Q: The target is a DUF1499 domain-containing protein from Planctomycetota, possibly a single domain of it: MFLLSLSSSRPSNLGVRDGRLAACPNTPNCVSTQAEDYEHWISPLTYQSEPSMVIETLAEIVGQLRRTRVIEKSTHYLHAEFRSGFFRFVDDVEFYVEAESGRVHFRSASRVGRSDIGTNRTRMELIRKRFQAIQSTEIIPPNQPGTQCSLQPVR

The starting design is a 65-residue minibinder: QIFSESDIIILIAAIYYFLRSYNKFIAASSSSEGSDDEDSDDEYEELMLDLKNDLRDVRNFIRLQ

The predicted pose of the binder on its target:
Amino acid sequence: MFLLSLSSSRPSNLGVRDGRLAACPNTPNCVSTQAEDYEHWISPLTYQSEPSMVIETLAEIVGQLRRTRVIEKSTHYLHAEFRSGFFRFVDDVEFYVEAESGRVHFRSASRVGRSDIGTNRTRMELIRKRFQAIQSTEIIPPNQPGTQCSLQPVR
Amino acid sequence: QIFSESDIIILIAAIYYFLRSYNKFIAASSSSEGSDDEDSDDEYEELMLDLKNDLRDVRNFIRLQ
Repeated sequence: MFLLSLSSSRPSNLGVRDGRLAACPNTPNCVSTQAEDYEHWISPLTYQSEPSMVIETLAEIVGQLRRTRVIEKSTHYLHAEFRSGFFRFVDDVEFYVEAESGRVHFRSASRVGRSDIGTNRTRMELIRKRFQAIQSTEIIPPNQPGTQCSLQPVR
Repeated sequence: QIFSESDIIILIAAIYYFLRSYNKFIAASSSSEGSDDEDSDDEYEELMLDLKNDLRDVRNFIRLQ
């Protein structure tokens, strides 16, 4: 009985509407690049390649993480499901490549519960780190003497 | 909040699952102690995320009761 109650259907608010992903609920289990409050807000990714290449790179990164499943992939949009190990709680991760802005908007939200113990934010920062590493390999930054690159995330 | 006998058994299983993730995390930390390999750092971060997910499983089960 308990395990059946943890099974959840896909929310109806997934996708991009008028350039926006869905708003976060009023619970600390969601992060969004388009949130207006600091509790839910997280900075977008940046990109310089073609949107479809960005989506393919993100799909590869996501597909290498444990307990993931890519649900939808298109030129500017990616949706993946992440599941917890024991009770299989689902988090929905969505990416939207905003044309001509160099920004990738994203949302990572738990379907159930009140608190994710920072899991959604931690996952998205891991994805950011891997995305940035691939971009550094594919695009060599301009060479400037004495410049140090910091790869540590800002708190 | 009254835990049934079956709820206690389920909670123990979830805690055992968390402890298995912790042992993997500790083993990976020990094997990478003398290494500068960036792949070891990526594995460490994935195991840390697994620990957070497992802790969330235990916490959510308790709060749902």

How does it sit?

A: Structures and binding effects here are all computed, not measured. The binder's first helix rests on the target's G85, F86 and F87 loop. Its second helix makes most of the contacts, running from target K129 and R130 past R66, R67 and I117 to F87 and F89.

Q: Binder D42 hydrogen-bonds to target R130 through its backbone, and binder D54 only grazes target G85. Should we expect D42H/D54E to improve the binder?

A: Yes, an improvement is predicted. H42 lies against R130, and E54 hydrogen-bonds to the backbone of G85 and F86, probably thanks to its longer reach. Either substitution could be responsible, and both enter the parent sequence, the best design so far.

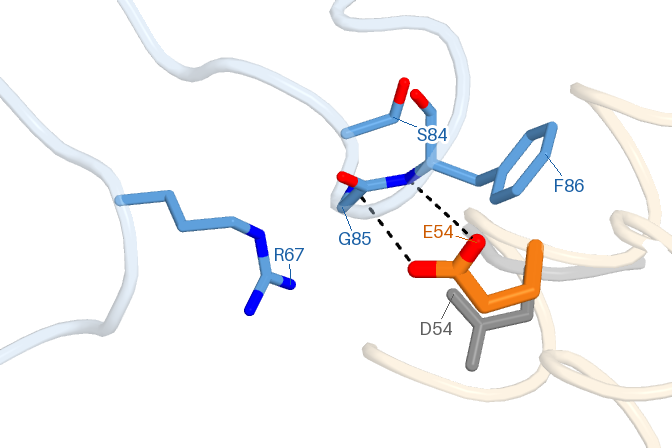
D54E near target R67, G85 and F86, with the old side chain gray, the new one orange and target residues blue. The close-ups each come from a single predicted structure, whose polar contacts are dashed; the discussion ignores those that don't recur across predictions.

Q: Binder I10 and F61 contact target F87, while binder E45 forms salt bridges with target K129 and R130. Should I10T/E45I/F61L be avoided?

A: Yes, predicted binding drops sharply, and no reliable pose emerges. The design removes a charge and shrinks two hydrophobic side chains at once, so it cannot show which loss matters.

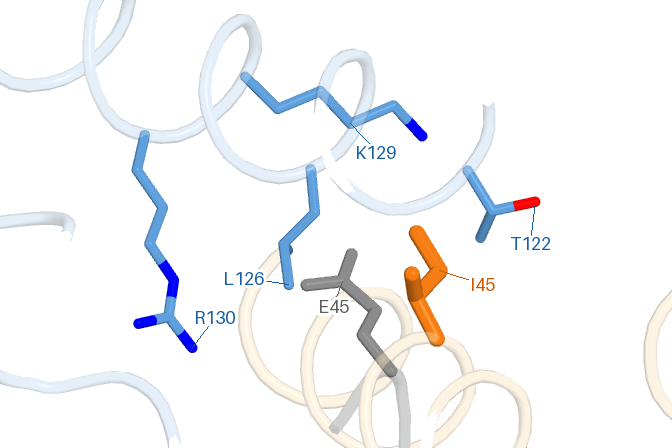
E45I beside target L126, K129 and R130.

Q: Binder R56 pairs with target D91, hydrogen-bonds to S110 and lies along D116 and I117. Binder L64 has no lasting contact. Would R56L/L64A be preferred over the parent sequence?

A: No, the parent is predicted to bind far better, and the variant's placement is uncertain. Losing arginine's polar contacts is the likelier cause, though it is not isolated.

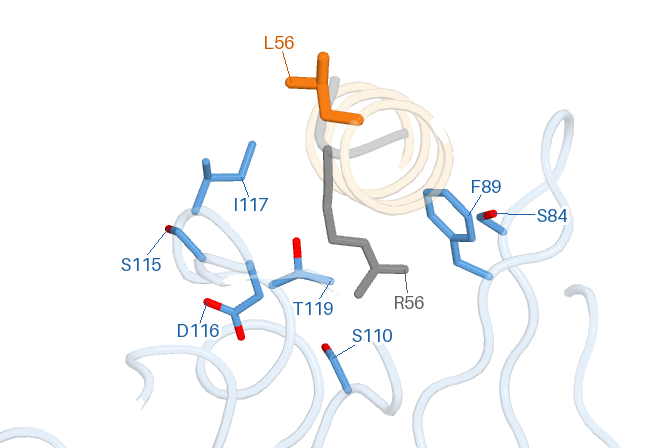
R56L overlaid on the earlier pose, near target S110, D116 and I117.

Q: If we introduce only F61L, at the binder ring touching target F87, should binding improve?

A: No, expect a steep decline, with no dependable pose. Leucine is hydrophobic too, so the ring's size or flat face seems to matter. This substitution could by itself explain the result for I10T/E45I/F61L.

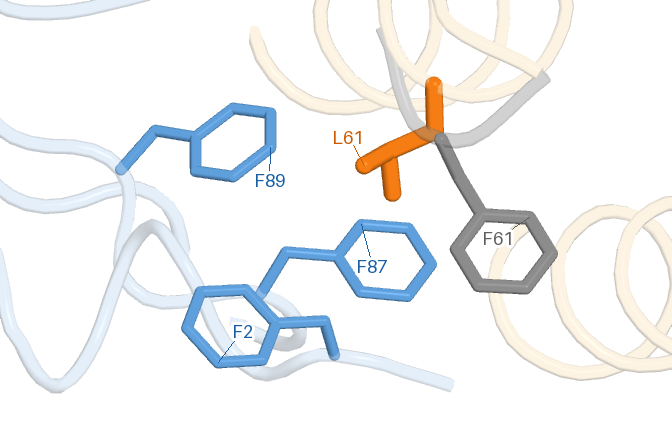
F61L near target F2, F87 and F89.

Q: Binder A14 sits against target F86 and F87. Should A14L be avoided?

A: Yes, modelled binding falls heavily, and the binder finds no clear position. Alanine probably lets the helix approach both rings closely, leaving no room for leucine.

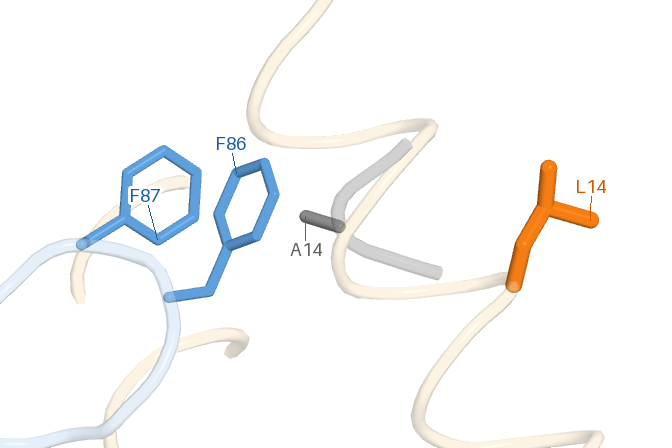
A14L overlaid on the earlier pose, beside target F86 and F87.

Q: Binder I10 and A14 meet those same rings, and binder L55 touches target I117. Would I10V/A14L/L55M be preferred?

A: No, the parent is strongly favored in the prediction, and the variant's pose is unresolved. A14L does as much alone, so we learn little about the other two substitutions.

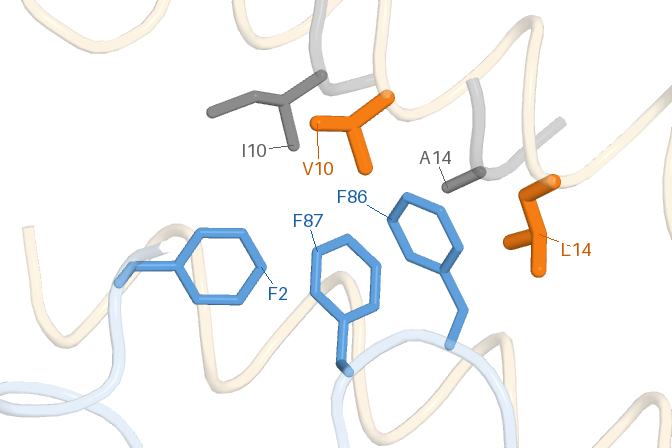
I10V/A14L overlaid on the earlier pose, near target F2, F86 and F87.

Q: Binder V58 just brushes target F87. Should we expect a gain from V58R?

A: No, expect a large decline, without a trustworthy pose. A long, charged side chain may be a poor neighbor for this aromatic patch, or may disturb the binder's own packing.

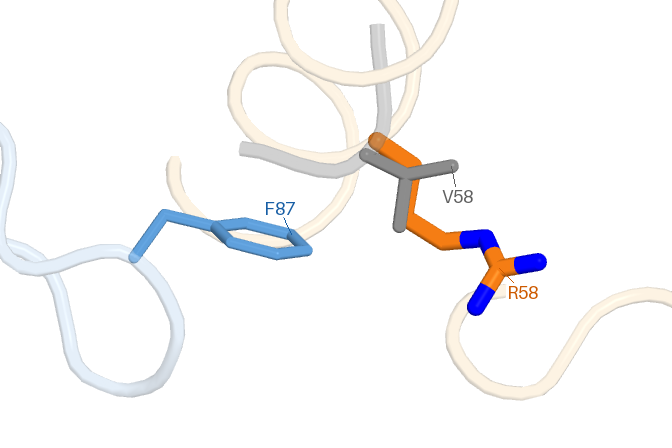
V58R beside target F87.

Q: Binder L49 rests on target T122 and R123. Is L49V one to avoid?

A: Yes, predicted binding is much weaker, and no convincing complex forms. Valine is shorter and less suited to helices, so it may fail to reach the target's helix or may unsettle the binder's.

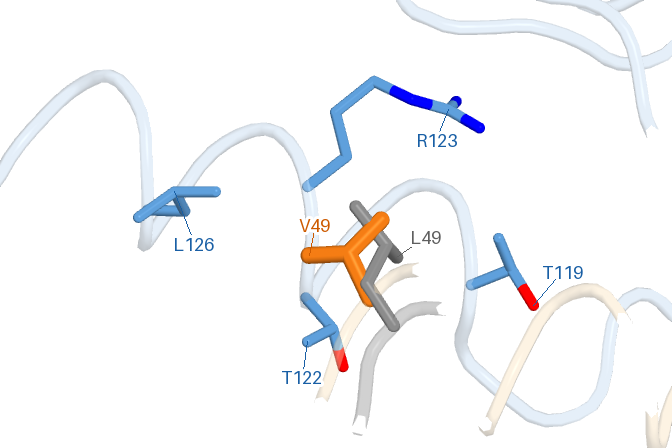
L49V facing target T122, R123 and L126.

Q: Binder E54 hydrogen-bonds to the target backbone at G85 and F86, and binder L64 has no regular partner. Would E54Q/L64K engage the target better?

A: No, the parent is predicted to bind better. Q54 holds no stable contact, K64 only skims target L4, and binder D50 loses its salt bridge to target R66. A charged carboxylate may grip the loop's backbone better than an amide, though K64 could share the blame.

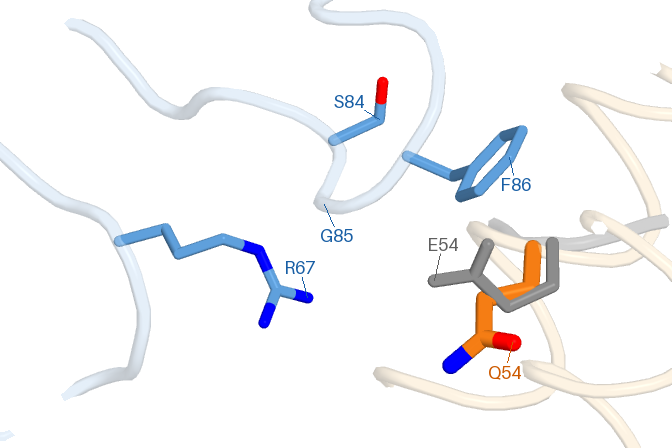
E54Q near target R67, G85 and F86.

Q: Binder E45 pairs with target K129 and R130. Should we expect E45W to help?

A: No, expect a decline, and the pose is uncertain. Tryptophan cannot form those salt bridges, which suggests this positive patch favors an acid over hydrophobic bulk.

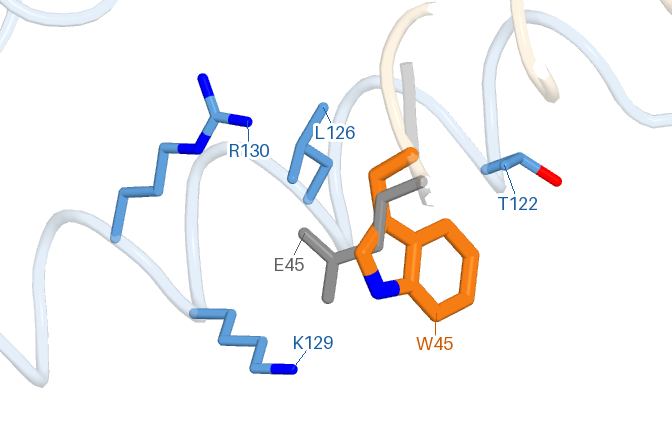
E45W beside target L126, K129 and R130.

Q: Binder S30 has no consistent contact with the target. Should S30A be avoided?

A: No, it boosts predicted binding and joins the parent sequence. A30 makes no lasting contact either. Elsewhere, binder N53 gains a hydrogen bond to target T119, and binder K52 stops packing against T122. These shifts do not clearly explain the gain; alanine may stabilize the first helix.

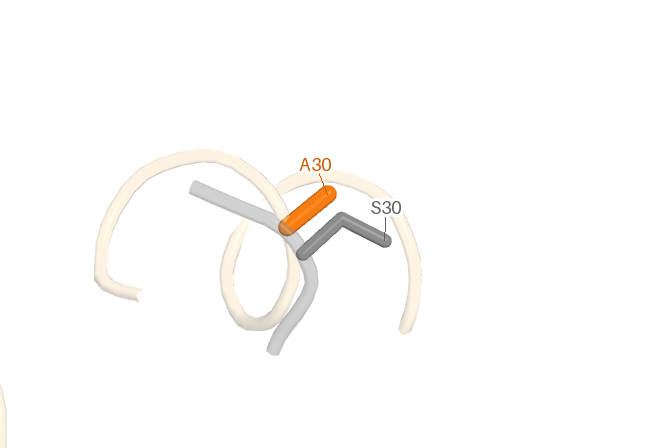
S30A with the old binder overlaid on the new pose and no target residue near enough to draw.

Q: Binder A13 touches target F86, and binder Y17 covers G85 and F86. Would A13I/Y17W be preferred?

A: No, the parent has the better predicted binding. Both new residues still reach F86, but hydrogen bonds disappear from binder K52, N53 and E54 to target I117, T119 and G85, respectively. The added bulk may nudge the second helix out of place.

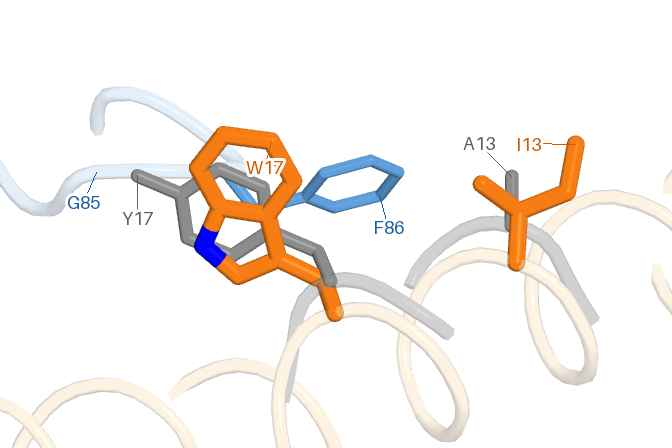
A13I/Y17W against target G85 and F86.

Q: Back at binder A14, against target F86 and F87, should we expect A14Y to improve things?

A: No, expect a severe decline, with no reliable placement. As with leucine, crowding is the likely reason, even though tyrosine could in principle stack with those rings.

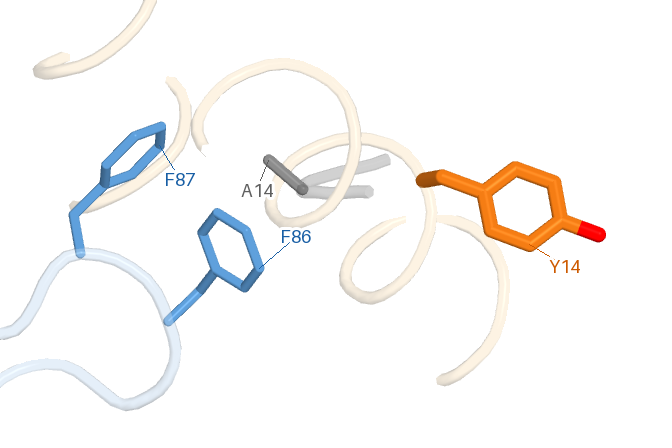
A14Y overlaid on the earlier pose, beside target F86 and F87.

Q: Binder S32 has no steady partner, binder E46 touches target L65 and pairs with R130, and binder N53 hydrogen-bonds to target T119. Should S32A/E46N/N53I be avoided?

A: No, it raises predicted binding, and all three are carried forward. N46 keeps the L65 contact and hydrogen-bonds to target R130 and the backbone of Q64. I53 fits against target S84 and T119, while A32 stays clear. Closer packing and new hydrogen bonds may outweigh the lost interactions, but no substitution can be credited individually.

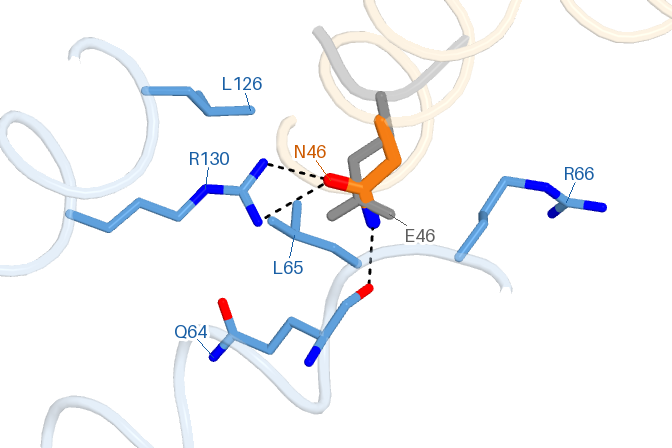
E46N among target Q64, L65 and R130.

Q: Binder D50 forms salt bridges with target R66 and R67. Would D50Y be preferred?

A: No, the parent is predicted to bind far better. Y50 lies on R66 and hydrogen-bonds to its backbone, but both salt bridges vanish. Binder I10 also leaves target F87, and A13 and A14 leave F86, suggesting that trading the acid for a ring shifts the whole binder.

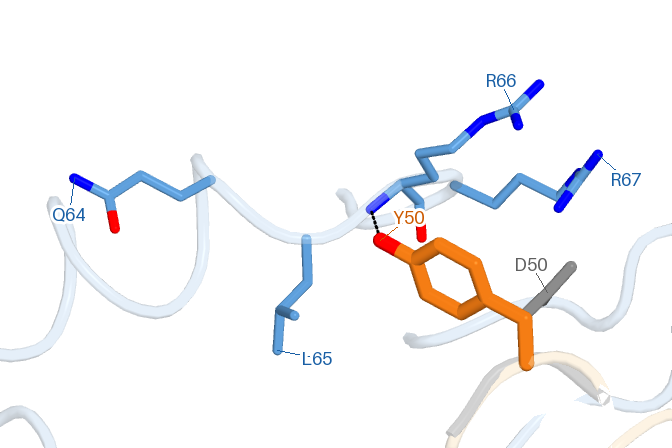
D50Y beside target R66 and R67.

Q: Binder R56 bonds with target D91, S110 and now T119, and binder F61 contacts target F87. Should we expect R56F/F61N to improve the binder?

A: No, expect a major decline, with no credible pose. The polar network and the aromatic contact are removed together, and either loss might suffice.

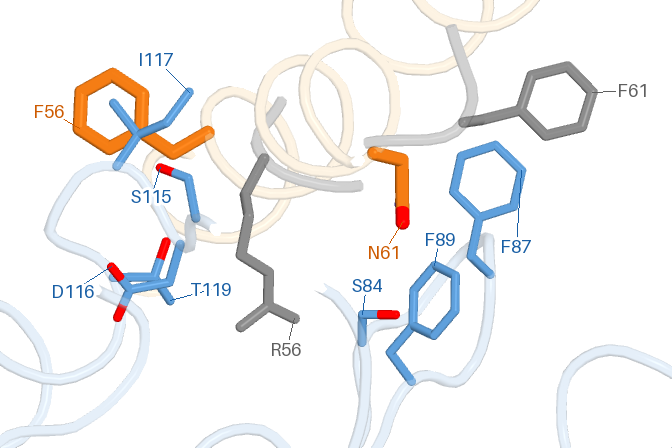
R56F/F61N near target F87, F89, D116 and T119.

Q: Binder L55 touches target I117, R56 holds that polar network, and L64 grazes target M1. Should L55V/R56Y/L64F be avoided?

A: Yes, computed binding drops greatly. V55 keeps I117, F64 reaches target V112 and G113, and Y56 still hydrogen-bonds to S110. However, the D91 salt bridge is gone, and binder E54 loses its links to target R67 and G85. The added packing apparently cannot replace those interactions.

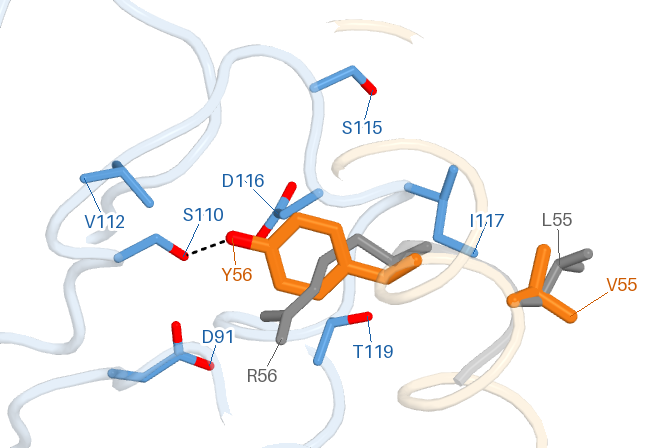
L55V/R56Y near target D91, S110 and I117.

Q: Binder V58 sits at the edge of target F87. Would V58I be preferred?

A: Yes, it is predicted to bind better and enters the parent sequence. I58 still only brushes F87, so contacts do not explain the gain. Unlike arginine, isoleucine keeps the site hydrophobic and may improve the binder's internal packing.

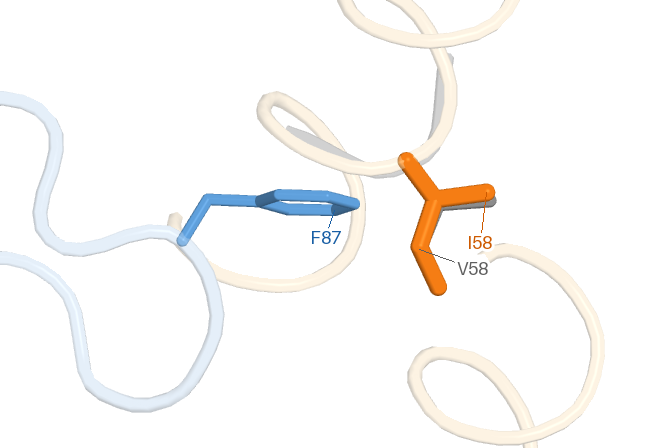
V58I beside target F87.

Q: Binder S29 has no lasting contact, D50 pairs with target R66 and R67, and binder K52 hydrogen-bonds to target T122 and the I117 backbone. Should we expect a gain from S29R/D50E/K52L?

A: No, expect no meaningful change, so the parent stays. R29 remains unengaged, E50 touches R66 but forms a salt bridge only with R67, and L52 rests on T122. Binder E54 loses its R67 and G85 contacts. New packing may offset the polar losses.

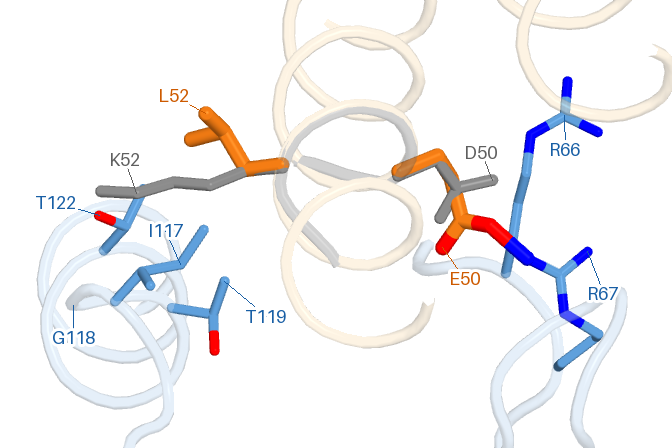
D50E/K52L near target R66, R67, I117 and T122.

Q: Which design is best overall?

A: The one carrying S30A/S32A/D42H/E46N/N53I/D54E/V58I, which has a confidently modelled interface and is predicted to bind far better than the start: QIFSESDIIILIAAIYYFLRSYNKFIAASASAEGSDDEDSDHEYENLMLDLKIELRDIRNFIRLQ

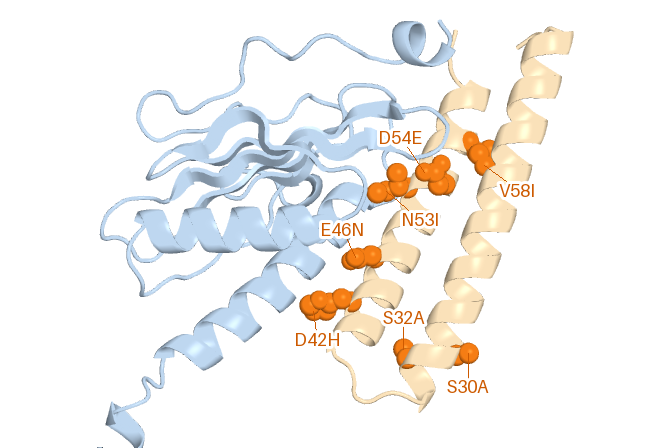
The final complex, with the target pale blue, the binder pale orange and side chains that differ from the start as orange spheres.

Q: What does this target want from a binder?

A: Around the target's F86 and F87, the predictions favor a small A14, an aromatic F61 and a hydrophobic I58. Along its T122 and R123, they favor the reach of L49. They also favor acids facing its positive residues: binder E45 at K129 and R130, D50 at R66 and R67, and E54 at R67 and the neighboring loop backbone. Binder R56 appears to anchor the site around target D91 and S110, although it is only ever replaced alongside other residues. H42, N46 and I53 are supported only in combination, and A30 seems to help indirectly.

The predictions argue against bulk at binder position 14, arginine at 58, smaller side chains at 49 or 61, and rings in place of the charges at 45, 50 and probably 56.